The target was an ANR family transcriptional regulator from Budvicia aquatica, and the sequence used may represent one domain of the protein. Its binding site lay on helices and mixed small alanines and bulky tryptophans with charged glutamates and arginines. The binder was a nanobody (VHH) of 121 residues.

Target sequence: MMSQRVLTWSGSNYSELARVAAEKERAHDWVEAITQWEQAAYMAKFPENRAWATARAEACRHRCAQTRRGLT

Starting nanobody sequence: QVQLVESGGGLVQAGGSLRLSCAASGFLTSDAVMHWYRQAPGKEREWVAAILRSIGTTHYADSVKGRFTISRDNAKNTVYLQMNSLKPEDTAVYYCNVRDFDYSVGPRSYWGQGTQVTVSA

Predicted structure:
């Protein structure tokens, strides 16, 4: 019987999630950036990485709201 | 290039208070995250607190929650660390760090040179 834990470990760690989140943020893909930053924050083992990723997600939310209102 | 200059360190008795400042020169985006770190002798550098410039959300290490408050004044390009109820264990060089996000190149990081805080028993 295949272990579900082995399959879930084949996914991502903080560094990979943060790299993808940054790519999405640079592309102004706010919804995906928020998702990936929040996933990075969840996977972070160090509190400074969790704080950084959480802050990036909030910044993306702020930018997303500004874009919808025509603000930059 | 962004330069960071910390000030406000000194010698204080346990139970006392100090306020650190970090003034940034150069360009920072509104979405930069400003941090305080500290390094005690013989120990690895430890993250202390962070604040997002644009909306002011704050984050703290468990060891300082309830005692330290990070704040910013964007008009002065400055971040502060109010340190209350100081303990000898808080003795360290305190460093300012900024992590900015440049849409063309991504994350960028800048460090100050530090300010000494000494808490005597």
């Amino acid at each position: 019987m295949m272990s579900q834990r082995v399959l879930t470990w084949s996914g991502s760690n903080y560094s990979e999630l943060a790299r993808v989140a940054a790519e999405k943020e640079r592309a102004h893909d706010w919804v995906e950036a928020i998702t990936q930053w929040e996933q990075a924050a969840y996977m972070a083992k160090f509190p400074e990485n969790r704080a950084w990723a959480t802050a990036r997600a909030e910044a993306c939310r702020h930018r997303c709201a500004q874009t919808r209102r025509g603000l930059t | 290039q962004v330069q960071l200059v910390e000030s406000g360190g000194g010698l204080v008795q346990a139970g006392g208070s100090l306020r650190l400042s970090c003034a940034a020169s150069g360009f920072l985006t509104s979405d930069a995250v400003m941090h305080w770190y500290r390094q005690a002798p013989g120990k690895e550098r430890e993250w202390v607190a962070a604040i997002l410039r644009s909306i002011g959300t704050t984050h703290y290490a468990d060891s300082v929650k309830g005692r330290f408050t990070i704040s910013r004044d964007n008009a002065k390009n400055t971040v502060y660390l109010q340190m209350n109820s100081l303990k000898p264990e808080d003795t360290a060089v305190y460093y300012c760090n900024v992590r900015d996000f440049d849409y063309s190149v991504g994350p960028r990081s800048y460090w100050g040179q530090g300010t000494q805080v000494t808490v005597s028993a």

Residues were numbered sequentially along each chain, without an antibody numbering scheme. All structures were models of the complex, and all binding outcomes were predicted from them, not measured.

In the starting model, the nanobody's CDR1 placed D31 by target R56, A59 and R63, and V33 against W52 and A55. Framework W47 covered target P47, E48 and A51, while CDR2 followed the target from A51 to H62. CDR3 reached target A22, E25, R26, W30, W52 and R56. This design was the first incumbent, the running best from which each mutant was made and against which it was judged.

Mutant 1 combined D to L at position 31 with F to K at position 101, and the calculation strongly disfavored it. No reliable binding arrangement emerged. In the incumbent, D31 formed a salt bridge with target R63, and F101 in CDR3 lay against target A22, E25, R26 and R56. Leucine cannot form that bridge and lysine would bring positive charge near arginines, so either swap could have been responsible.

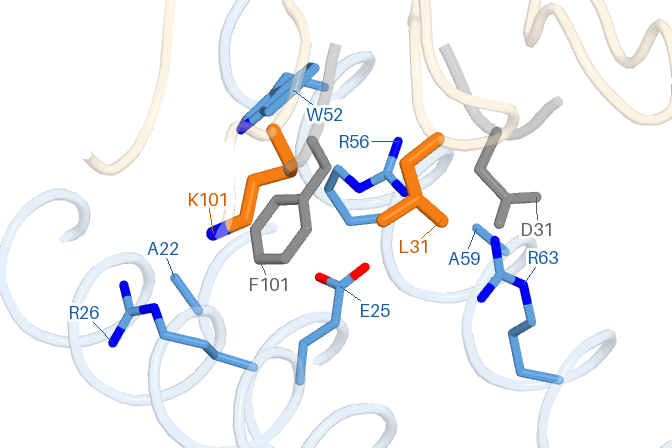
The swaps F to K at position 101 and D to L at position 31 are shown with target A22, E25, R26, W52, R56, A59 and R63, with old side chains gray, new ones orange and target residues blue. Each close-up shows one of several predicted models, with close polar atoms joined by dashes; the description keeps to bonds found in a majority of the models.

Mutant 2, D to W at position 31 with G to Y at position 106, was also heavily disfavored. The model could not place it with confidence. Tryptophan removed the charge that paired with target R63, and tyrosine added bulk to a CDR3 glycine that had only grazed target R26. Their effects could not be separated.

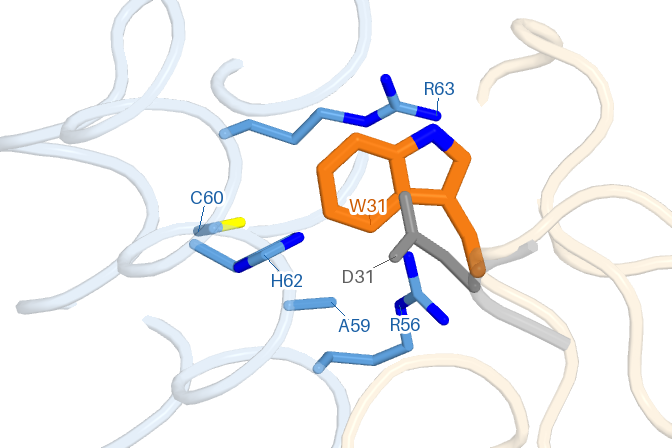
The swap D to W at position 31 is shown with target R56, A59, C60, H62 and R63, the mutant overlaid on the incumbent's pose.

The single swap in mutant 3, V to I at position 33, was disfavored by a wide margin. V33 had rested against target W52 and A55, whereas the mutant had no dependable pose. Isoleucine is similarly hydrophobic and just one carbon larger, which suggested that the space was very tight.

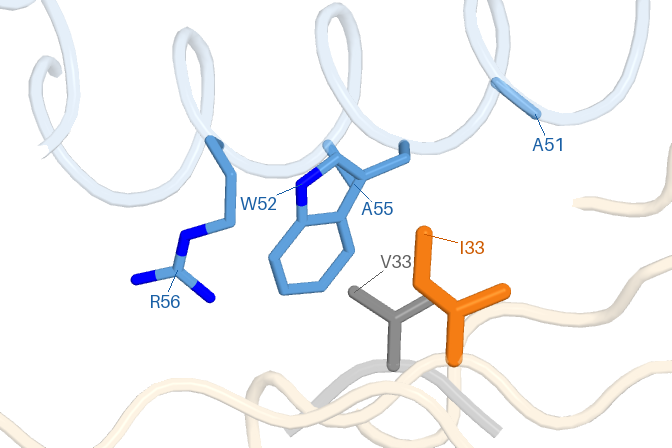
The swap V to I at position 33 is shown with target A51, W52, A55 and R56.

Mutant 4 carried D to G at position 31 and S to G at position 104, and the calculation went strongly against it. Its position on the target was uncertain. D31 and S104 had made backbone hydrogen bonds to target R56 and R26, respectively. Glycine can keep such bonds, but it may have loosened the loops, and it removed the charge facing target R63.

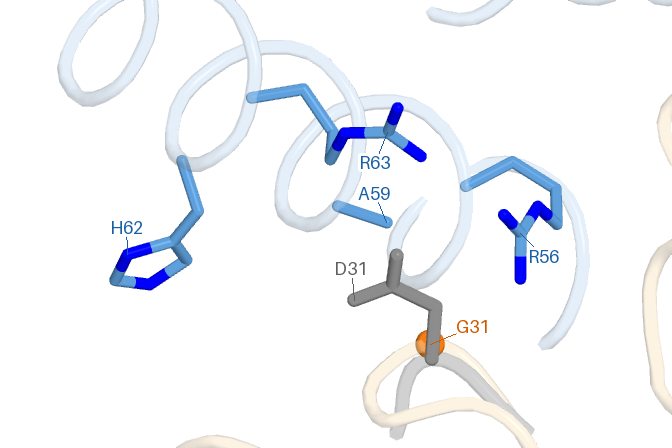
The swap D to G at position 31 is shown with target R56, A59, H62 and R63.

Pairing L to F at position 52 with S to V at position 104 left mutant 5 strongly disfavored. Again, no convincing complex formed. L52 in CDR2 had lain against target E58 and A59, where a rigid ring may have fitted poorly. Alternatively, branched valine may have disturbed the CDR3 backbone at target R26.

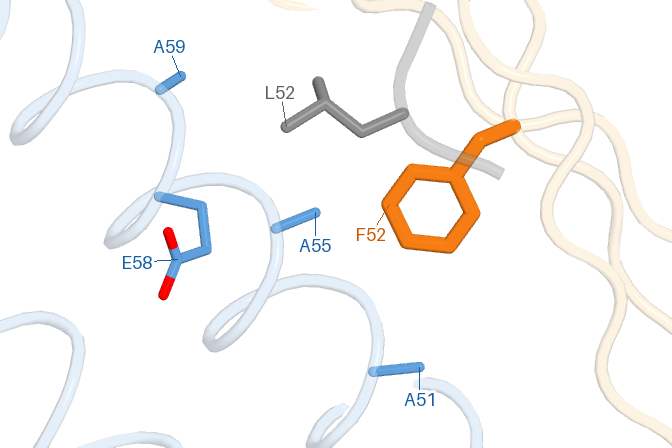
The swap L to F at position 52 is shown with target A51, A55, E58 and A59.

In mutant 6, S to T at position 30 and R to I at position 99 were together sharply disfavored. The pose was unresolved. S30 in CDR1 had been at the fringe of target R63, while R99 in CDR3 had lain against target W52. Arginine can stack its charged end on an aromatic ring, which isoleucine cannot reproduce, although the threonine might also have contributed.

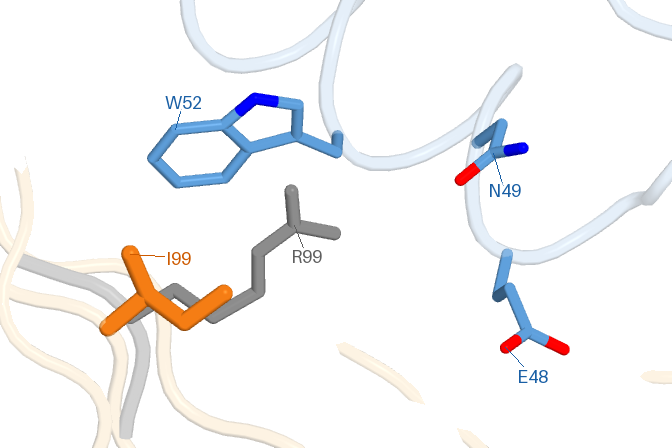
The swap R to I at position 99 is shown with target E48, N49 and W52, the mutant superimposed on the incumbent's pose.

Mutant 7 changed Y to S at position 103 and was neither favored nor disfavored. The CDR3 tyrosine had contacted target E25 and W30 and made a backbone hydrogen bond to R26, whereas serine only brushed R26. Elsewhere, binder S30 gained a hydrogen bond to target R63, and V33 lost contact with target A55. The ring thus appeared dispensable, and the incumbent was retained.

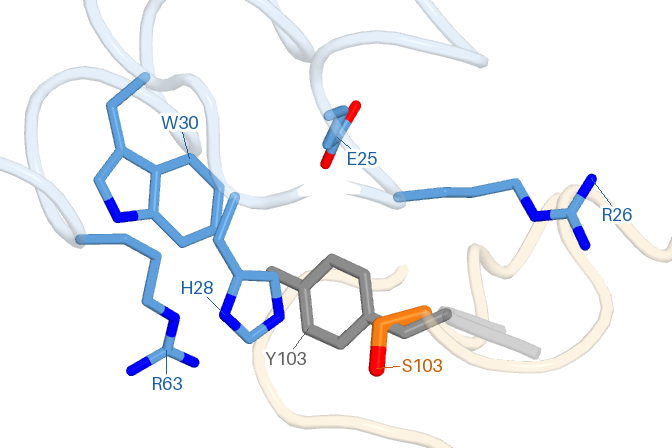
The swap Y to S at position 103 is shown with target E25, R26, H28, W30 and R63.

The calculation disfavored mutant 8, F to W at position 101. Tryptophan kept the contacts with target A22, E25 and R56 but not R26. Binder Y103 and S104 also lost their backbone hydrogen bonds to R26, and P107 left target W52. The larger ring probably pushed CDR3 out of position.

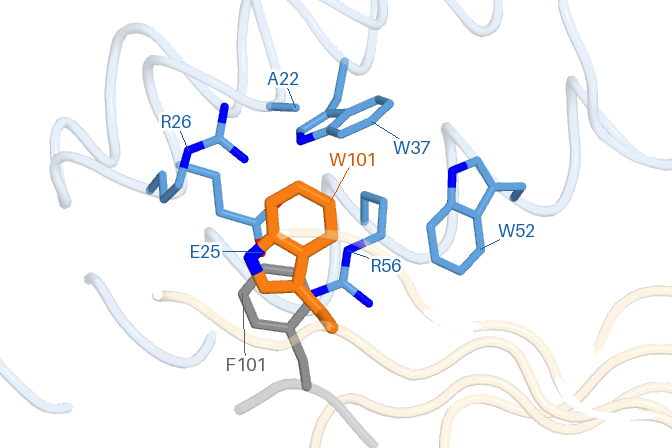
The swap F to W at position 101 is shown with target A22, E25, R26, W37, W52 and R56.

Mutant 9 joined H to N at position 59 with P to F at position 107 and was greatly disfavored. In CDR2, histidine had touched target A51 and T54, but the smaller asparagine reached only A51. Phenylalanine contacted target W52, as the CDR3 proline had. Binder F101 lost target R56, and S104 lost its hydrogen bond to target R26. Reduced CDR2 coverage, a shifted CDR3, or both could explain the result.

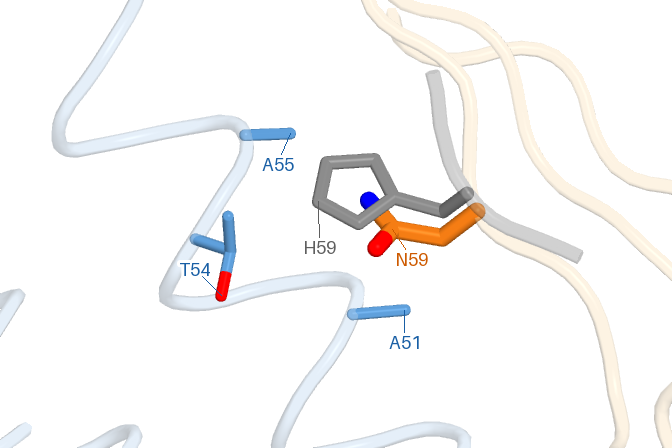
The swap H to N at position 59 is shown with target A51, T54 and A55.

With R to V at position 99 and F to R at position 101, mutant 10 was strongly disfavored. It yielded no trustworthy pose. Valine shortened the side chain that had met target W52, and the new arginine replaced a hydrophobic ring near target R26 and R56, where repulsion was plausible. Neither swap could be singled out.

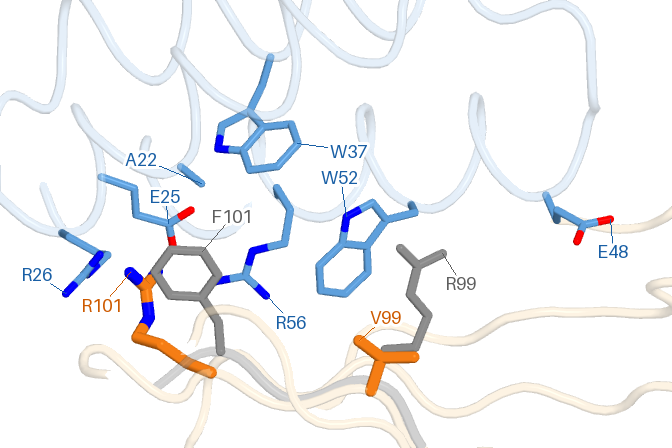
The swaps F to R at position 101 and R to V at position 99 are shown with target A22, E25, R26, W37, E48, W52 and R56, the mutant overlaid on the incumbent's pose.

Mutant 11 had only R to Y at position 99, which the calculation heavily disfavored. The contact with target W52 gave way to an uncertain placement of the whole nanobody. An aromatic ring was therefore no substitute here, suggesting that arginine's reach, flexibility or charge mattered.

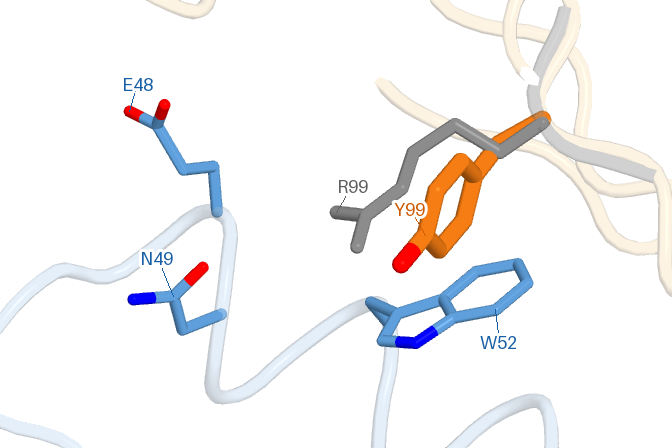
The swap R to Y at position 99 is shown with target E48, N49 and W52, the mutant laid over the incumbent's pose.

For mutant 12, V to N at position 33, the calculation was again strongly unfavorable. No well-defined complex resulted. Asparagine is close to valine in size but would set a polar amide against target W52 and A55. Together with the isoleucine result, this implied a need for a side chain both small and nonpolar.

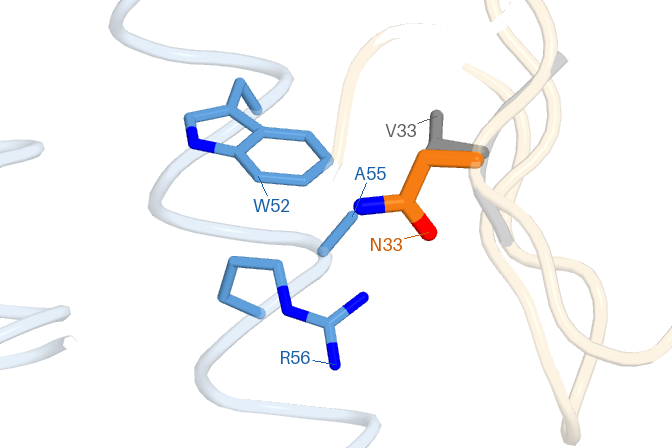
The swap V to N at position 33 is shown with target W52, A55 and R56, the mutant superimposed on the incumbent's pose.

Mutant 13, D to A at position 100, was disfavored. Both side chains at this CDR3 position made only marginal contact with target W52, but the surrounding interface changed. Binder D31 traded its salt bridge with target R63 for one with R56, and Y103 gained a hydrogen bond to target E25. V33 and L52 lost target A55 and A59, respectively. The aspartate may have acted indirectly by shaping the loop.

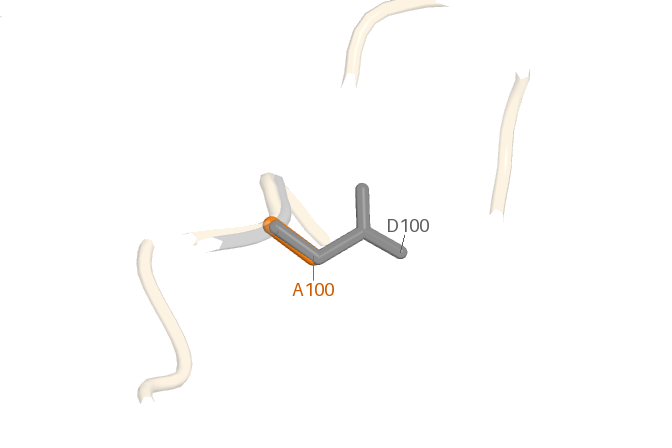
The swap D to A at position 100 is shown, with no target residue near enough to be drawn.

Mutant 14 combined R to L at position 53 with Y to S at position 103 and was favored by the calculation. Neither side chain at CDR2 position 53 held a persistent target contact. Serine again gave up target E25 and W30 and only skimmed R26. Binder S30 gained a hydrogen bond to target R63, while S104 lost its bond to target R26. Because the serine swap alone had been neutral, the gain pointed to leucine, by itself or in combination. The contacts did not explain it, though less positive charge near an arginine-rich surface may have helped. This mutant became the incumbent, and both swaps were carried forward.

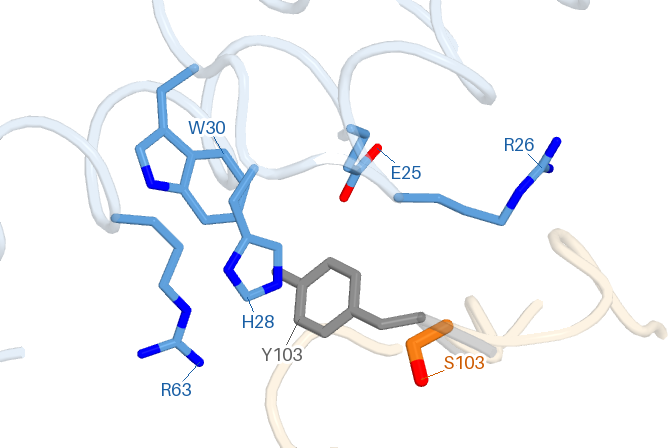
The swap Y to S at position 103 is shown with target E25, R26, H28, W30 and R63.

Against the new incumbent, D to F at position 100 left mutant 15 severely disfavored. Phenylalanine, like aspartate, scarcely met target W52. Binder D31 again switched its salt bridge from target R63 to R56, and now sat near the like charge of target E25. S30 lost its hydrogen bond to target R63, and L52 lost target A59. Similar shifts with small and large replacements supported a structural role for D100.

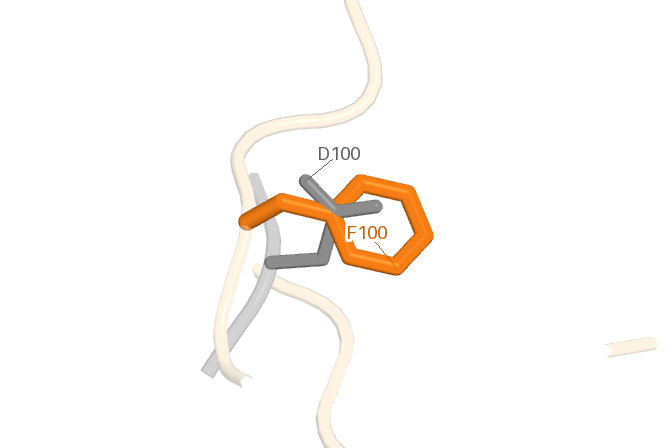
The swap D to F at position 100 is shown, with no target residue close enough to appear.

Mutant 16 paired D to Y at position 31 with I to S at position 55, and the calculation strongly disfavored it. Tyrosine kept the backbone hydrogen bond to target R56 and lay against A59 and R63, but without a salt bridge. In CDR2, serine gave up isoleucine's contact with target H62 and only grazed E58. Binder S30 also lost its bond to target R63. A restored hydrogen bond from S104 to target R26 and a new contact between P107 and target A22 evidently did not compensate.

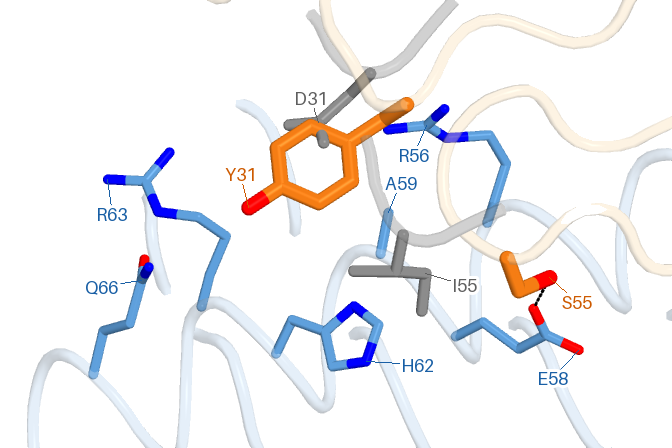
The swaps D to Y at position 31 and I to S at position 55 are shown with target R56, E58, A59, H62, R63 and Q66.

Mutant 17 paired H to Y at position 59 with P to E at position 107, and the calculation favored it. Tyrosine retained target A51 and T54 and extended to A55, plausibly because a larger ring covered these small residues more fully. Glutamate kept the contact with target W52, and its charge may have suited the site's arginines, though no salt bridge appeared. Neither swap was tested alone, and both passed into the new incumbent.

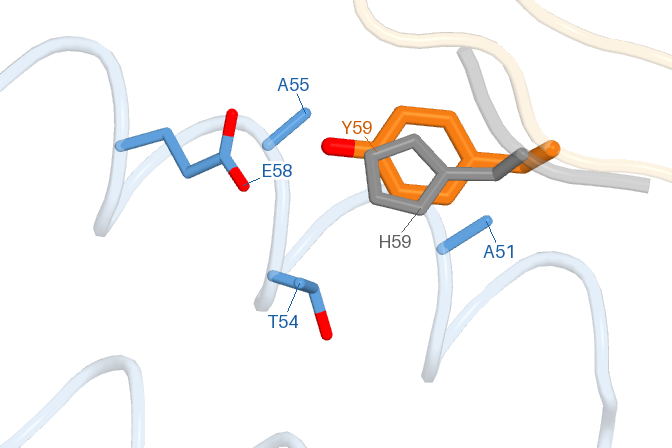
The swap H to Y at position 59 is shown with target A51, T54, A55 and E58.

In mutant 18, F to I at position 101 was favored by the calculation. Isoleucine kept target A22, E25 and R26, gave up R56, and newly reached W37 and W52. Binder S104 regained its backbone hydrogen bond to target R26, while E107 left target W52. D31 added a salt bridge with target R56 and kept the one with R63, although it came near the like-charged E25. A compact hydrophobic side chain apparently settled further into this recess than either aromatic ring, and the swap was kept.

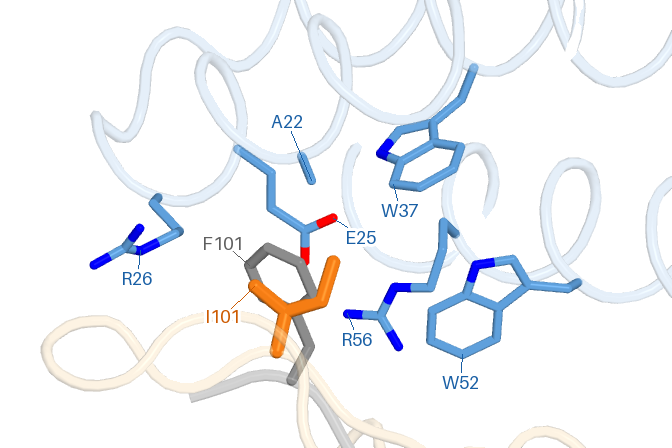
The swap F to I at position 101 is shown with target A22, E25, R26, W37, W52 and R56.

Mutant 18 was the best design overall. It differed from the start by L53, Y59, I101, S103 and E107, was strongly favored over it by the calculation, and had a confidently predicted interface.

Final nanobody sequence: QVQLVESGGGLVQAGGSLRLSCAASGFLTSDAVMHWYRQAPGKEREWVAAILLSIGTTYYADSVKGRFTISRDNAKNTVYLQMNSLKPEDTAVYYCNVRDIDSSVGERSYWGQGTQVTVSA

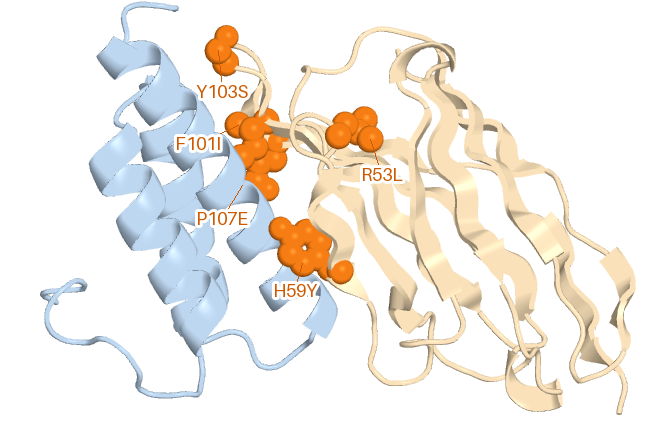
The whole final complex is shown with the target pale blue, the binder pale orange and the side chains that differ from the start as orange spheres.

Overall, the predictions favored close-fitting side chains around target W52: small, nonpolar V33, long, charged R99 and branched, hydrophobic I101, which also reached target A22 and W37. They favored an acidic residue at binder position 31, paired with target R56 and R63. Every mutant lacking D31 was strongly disfavored, though each carried a second swap. Along the target stretch from P47 to H62, the best model used aromatic W47 and Y59 and aliphatic L52 and I55. Small serines at binder positions 103 and 104 sufficed for backbone hydrogen bonds to target R26. D100 was preferred despite little direct contact, and L53 and E107 were supported only as members of pairs.

The predictions argued against enlarging V33 or making it polar, replacing R99 or D100, and putting tryptophan at position 101. With less certainty, because the swaps came in pairs, they also argued against removing the negative charge at position 31, placing positive charge at 101 and shrinking the side chains at 55 and 59.